Mutating a Minibinder Against a Nuclear Transport Factor 2 Family Protein

The surface our binder covers is a stretch of helix, with neighbouring strands and loops, on a nuclear transport factor 2 family protein from Alphaproteobacteria. All structures and outcomes here are computed predictions, untested by experiment.

Target: MTTADLAERFLRALETRDVEQIIPLWNDNGVMEFPYVPEGSPSRFEGVDAIRTTLASAFVQRTMMSFFDVTSYQAVDPNFAFVEFKGDMTLQSGAPYNNTYIAKVEARDGKLIHFKEFFNPLVDLAAGNPREAENQ

Starting binder, 71 residues: MEKVKFMTKKELEKHLKKLAKENGMTEKQWKKAKLGLKFFYYTSVDRLIARGSTVKELNEQLIEIINKVKK

Every mutation is in the binder. Each mutant is built from, and compared with, the best design so far, called the incumbent.

Problem: Does p.Tyr42Leu + p.Gln61Val improve predicted binding?

Solution: No, it is predicted to be far worse. Binder Tyr42 originally rests against target loop residues Gly40 and Ser41, and binder Gln61 against target Val60. Shorter side chains may lose that reach, but the mutant cannot be placed reliably.

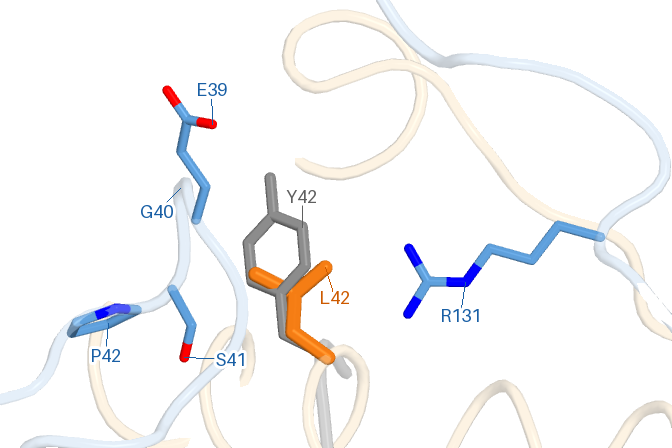
p.Tyr42Leu, with the old side chain gray, the new orange, and target residues including Gly40 and Ser41 blue. Throughout, dashed lines are the polar contacts of just the one model drawn; the discussion ignores those that don't recur across predictions.

Problem: With p.Ala33Glu + p.Phe40Leu, would you expect a stronger or weaker binder?

Solution: Much weaker, by prediction, with no dependable bound arrangement. Binder Ala33 originally grazes target Thr53, while Phe40 covers target Ser57, Val60 and Gln61. A larger, charged residue may fit poorly at 33, although the effects are not separated.

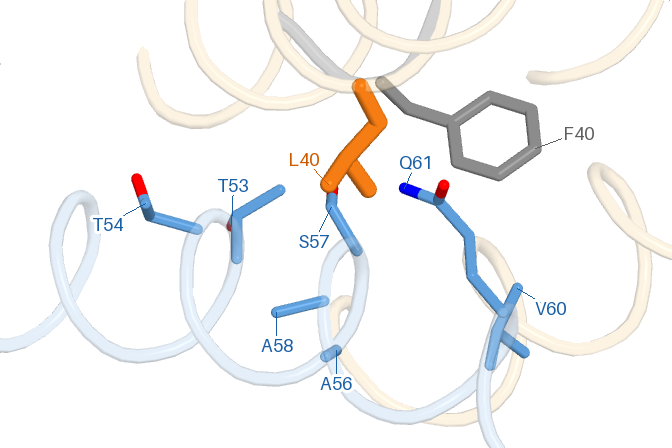
p.Phe40Leu, overlaid on the earlier pose, beside target Ser57, Val60 and Gln61.

Problem: After p.Lys9Met + p.Ile49Tyr, does predicted binding go down?

Solution: Yes, steeply, and the binder's placement becomes uncertain. In the incumbent, Lys9 only brushes target Gly40 and Ile49 has no lasting partner, so the contacts do not explain this.

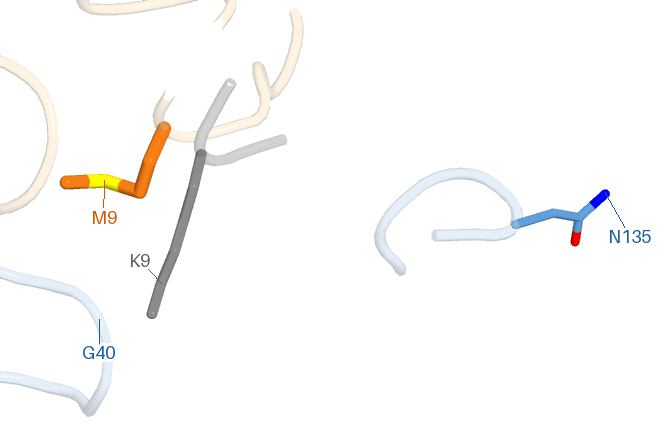
p.Lys9Met near target Gly40 and Asn135.

Problem: Can p.Ser44Tyr + p.Val69Tyr be regarded as beneficial for modelled binding?

Solution: No, it is predicted to be highly detrimental. Binder Tyr44 and Gln61 engage target Gln61, but binder Arg47 loses its hydrogen bond there and Phe40 leaves target Val60. Tyr69 keeps valine's contact with target Thr53 but drops Arg52. The added bulk may disturb the fit.

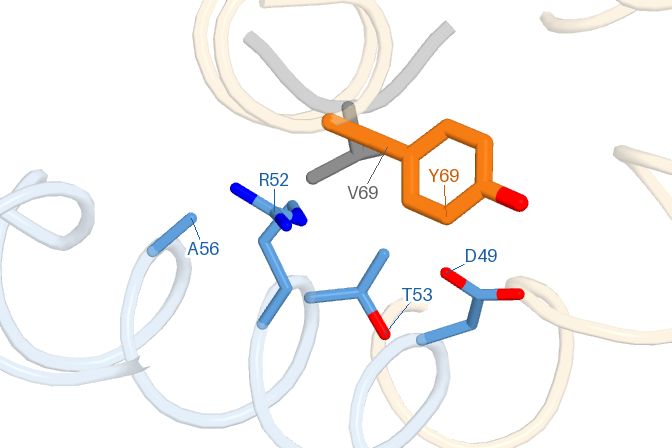
p.Val69Tyr beside target Arg52 and Thr53.

Problem: Does p.Leu35Val + p.Lys68Pro give better predicted binding?

Solution: No, far worse. Val35 retains leucine's target partners, Pro42 and Phe45, but Pro68 gives up target Ala56. Binder Val69 also loses target Arg52 and Thr53, and Arg47 its salt bridge to target Asp124. Proline, lacking a backbone hydrogen-bond donor, plausibly distorts the binder's third helix.

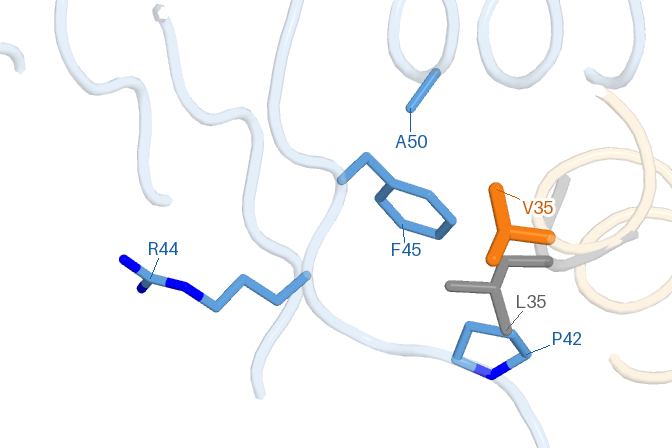
p.Leu35Val beside target Pro42 and Phe45.

Problem: Would p.Tyr42Phe + p.Ile49Phe make a stronger or weaker binder?

Solution: Much weaker, as modelled. Phe42 still meets target Gly40 and Ser41 without tyrosine's hydroxyl, and Phe49 newly reaches target Glu134. These contacts leave the decline unexplained.

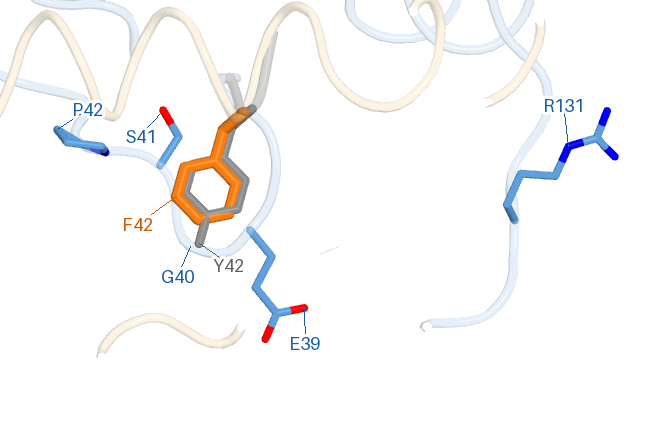
p.Tyr42Phe beside target Gly40, Ser41 and Pro42.

Problem: Does predicted binding fall after p.Ile65Val?

Solution: No, it rises, and this mutant becomes the incumbent. Valine, one carbon smaller, keeps this third-helix position against target Ala56, Ser57 and Val60, while binder Lys68 gains target Val60. The trim may let the helices settle together more comfortably.

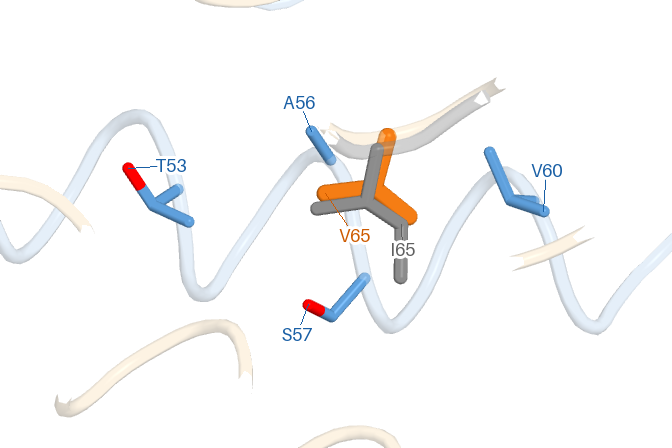
p.Ile65Val facing target Ala56, Ser57 and Val60.

Problem: Is p.Val69Trp beneficial for engaging the target?

Solution: No, it is predicted to be very harmful. Tryptophan touches target Arg52 and Thr53 just as valine does. The contacts offer no explanation, though its large ring system may be awkward here.

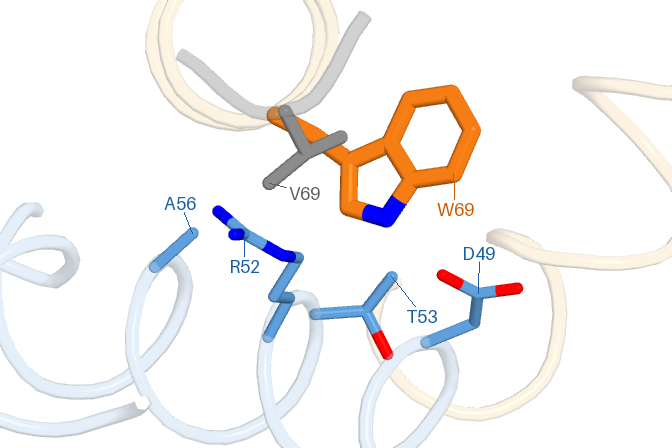
p.Val69Trp beside target Arg52 and Thr53.

Problem: Does p.Val65Ala improve binding?

Solution: No, predicted binding is far worse, and no reliable placement emerges. A lone methyl group probably cannot fill valine's space against target Ala56, Ser57 and Val60. Shrinking this side chain has a limit.

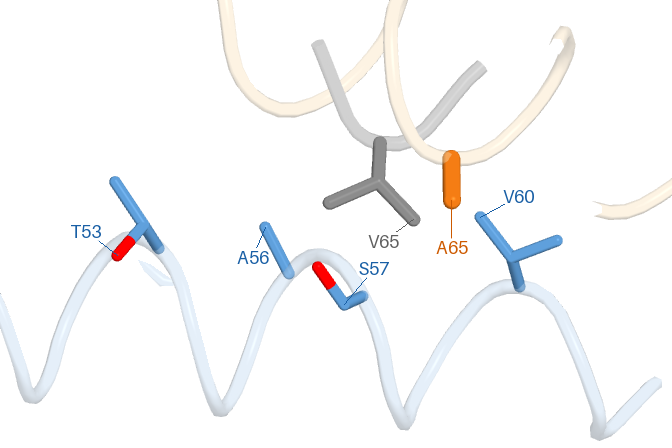
p.Val65Ala facing target Ala56, Ser57 and Val60.

Problem: Given p.Glu22Asp + p.Phe40Leu, would you call the result stronger or weaker?

Solution: Stronger, by prediction, and both mutations are carried forward. Position 22, in the binder's first helix, has no persistent target contact either way. Leu40 keeps target Ser57 and Val60 but releases Gln61. Binder Val65 loses target Ser57, and Lys68 loses target Val60, so added contact cannot explain the gain. Leu40 also appears in the poor mutant containing Glu33, suggesting that the glutamate, or the different background, is responsible there.

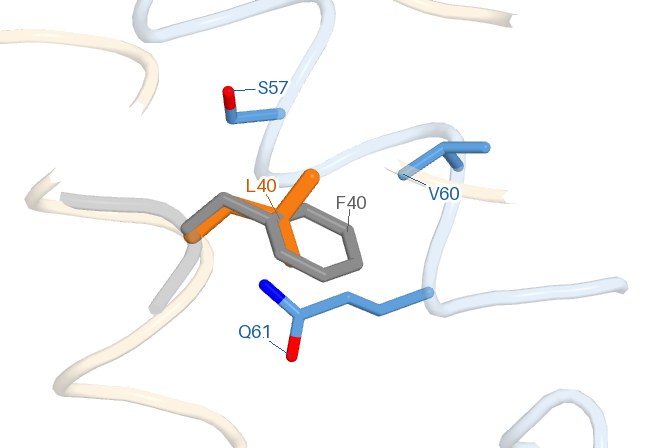
p.Phe40Leu beside target Ser57, Val60 and Gln61.

Problem: After p.Val69Tyr alone, does computed binding drop?

Solution: Yes, sharply. Valine sits against target Arg52 and Thr53, whereas tyrosine merely skims Asp49 and Thr53. Binder Lys32 loses packing against target Asp49, as does Tyr42 against target Pro42. A large ring at 69 seems to unsettle even distant contacts.

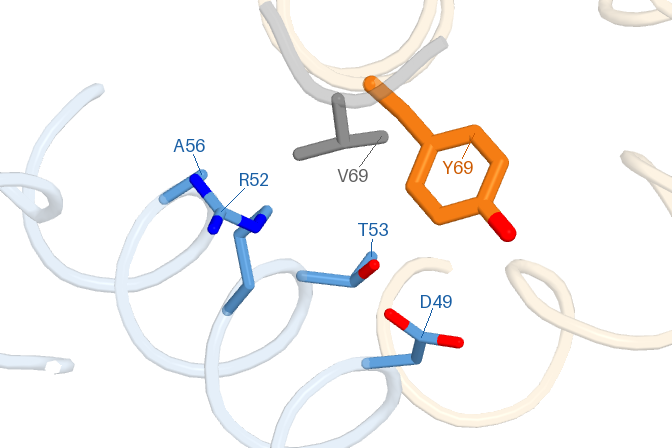
p.Val69Tyr near target Asp49, Arg52 and Thr53.

Problem: Can p.Lys71Gln be counted as beneficial?

Solution: No, it is predicted to be inconsequential, and the incumbent stays. Neither side chain at the binder's tail holds onto the target, so removing the charge presumably matters little.

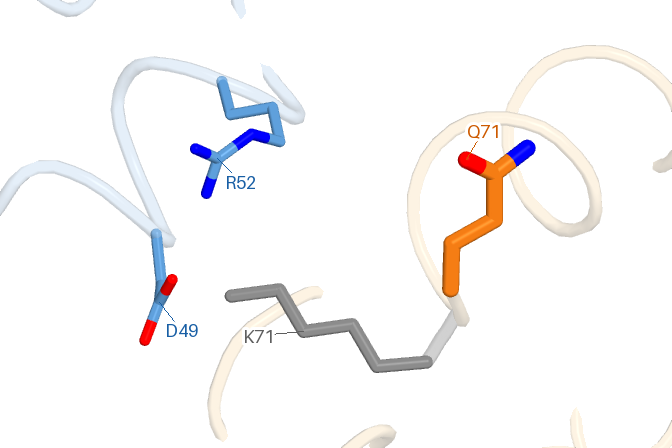
p.Lys71Gln with target Asp49 and Arg52.

Problem: Does p.Gln61Met + p.Lys68Ile make the design bind better?

Solution: Yes, predicted binding goes up, and both mutations join the incumbent. Binder Met61 keeps target Val60 and adds target Gln61. Ile68 meets target Ala56, where the outgoing lysine has no stable contact. Nonpolar side chains plausibly suit this alanine and valine patch, though neither mutation can be credited alone.

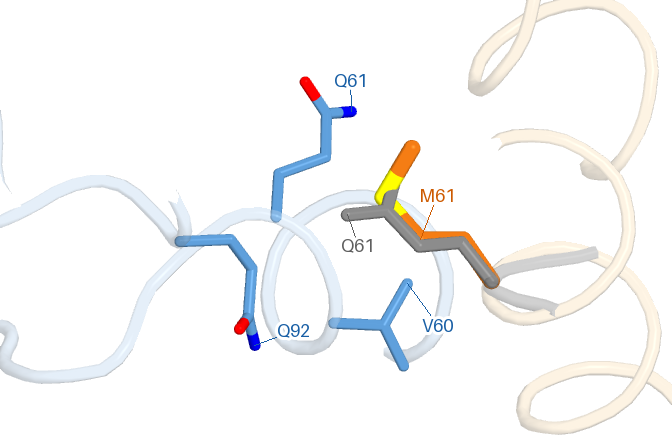
Binder p.Gln61Met beside target Val60, Gln61 and Gln92.

Problem: Would p.Leu35Asp + p.Glu64Pro leave the binder stronger or weaker?

Solution: Weaker, as computed. Asp35 still touches target Pro42 and Phe45, but brings charge to a hydrophobic patch. Pro64 loses glutamate's contact with target Val60 and may bend the helix, since binder Ile68 and Val69 lose target Ala56 and Arg52, respectively.

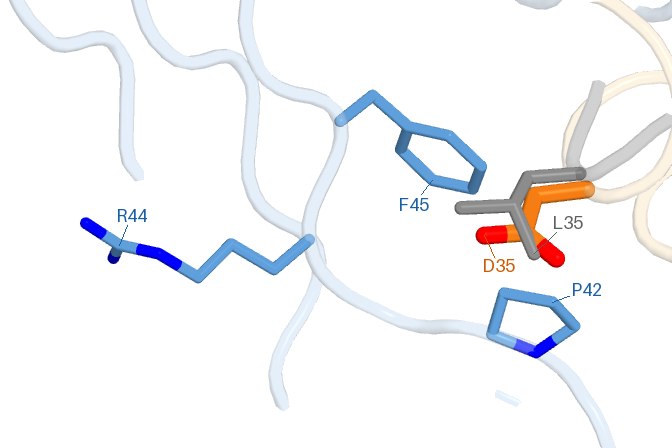
p.Leu35Asp beside target Pro42, Arg44 and Phe45.

Problem: Does predicted binding decline with p.Leu37His + p.Val65Leu?

Solution: Yes, greatly, leaving no trustworthy bound structure. In the incumbent, Leu37 lightly touches target Thr53 and Ser57, and Val65 nestles against target Ala56 and Val60. Leucine may overfill that space, but histidine could also contribute.

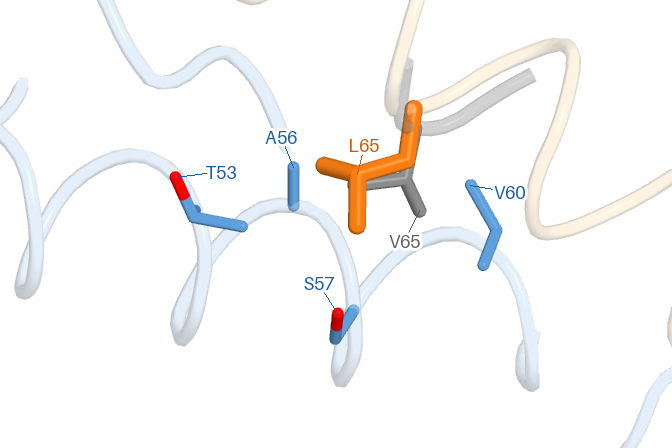
p.Val65Leu, overlaid on the earlier pose, facing target Ala56 and Val60.

Problem: Is p.Glu64Trp beneficial for modelled binding?

Solution: No, it makes little difference and is not kept. Tryptophan retains target Val60 and adds Ala56, but binder Ile68 loses that same alanine, so the changes may cancel.

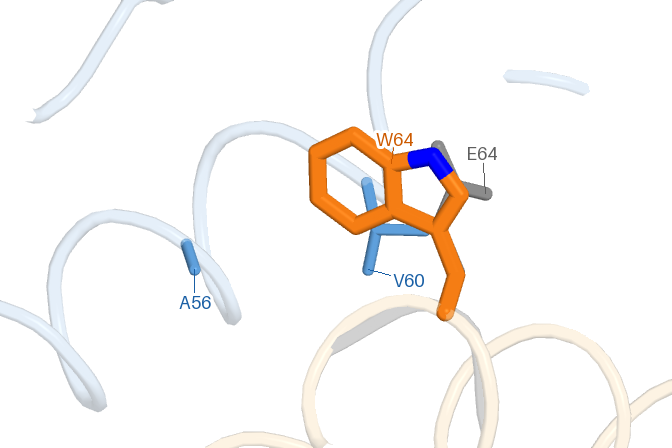
p.Glu64Trp beside target Ala56 and Val60.

The best design overall carries p.Glu22Asp + p.Phe40Leu + p.Gln61Met + p.Ile65Val + p.Lys68Ile. It is predicted to bind far better than the starting design, with a confidently modelled interface.

Final binder: MEKVKFMTKKELEKHLKKLAKDNGMTEKQWKKAKLGLKFLYYTSVDRLIARGSTVKELNEMLIEVINIVKK

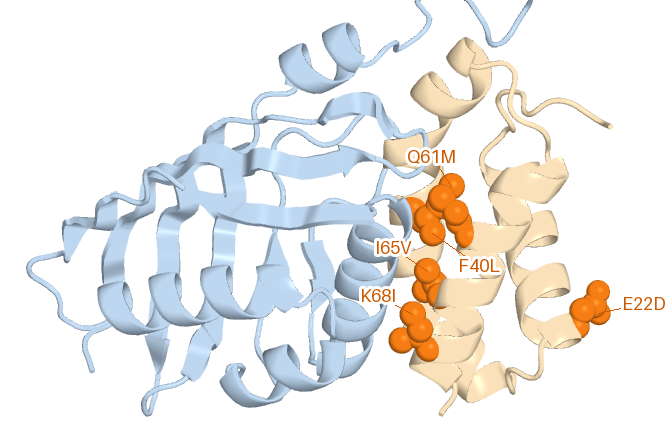
The final complex, with the target pale blue, the binder pale orange and mutated side chains as orange spheres.

What, then, does this target want? The predictions favor two contacting helices. On the binder's second helix, hydrophobic Leu35 covers target Pro42 and Phe45, Leu40 covers target Ser57 and Val60, and aromatic Tyr42 lies along the target loop from Gly40 to Pro42. Binder Phe39 meets target Phe34, Val37, Phe45 and Thr54. Positively charged Lys32 and Arg47 pair with target Asp49 and Asp124, while binder Thr43 and Arg47 hydrogen-bond to target Gln61, and the backbone of Gly36 to target Ser57. Phe39 and these polar anchors are never mutated, so their importance is inferred from structure alone.

On the third helix, the predictions favor moderately sized nonpolar side chains facing the target helix from Arg52 to Gln61: methionine at 61 together with isoleucine at 68, and valines at 65 and 69. They argue against alanine at 65 and large aromatic rings at 69. Less certainly, since the evidence comes from paired mutations, they also discourage leucine at 65, proline within this helix, and negative charge at 33 or 35.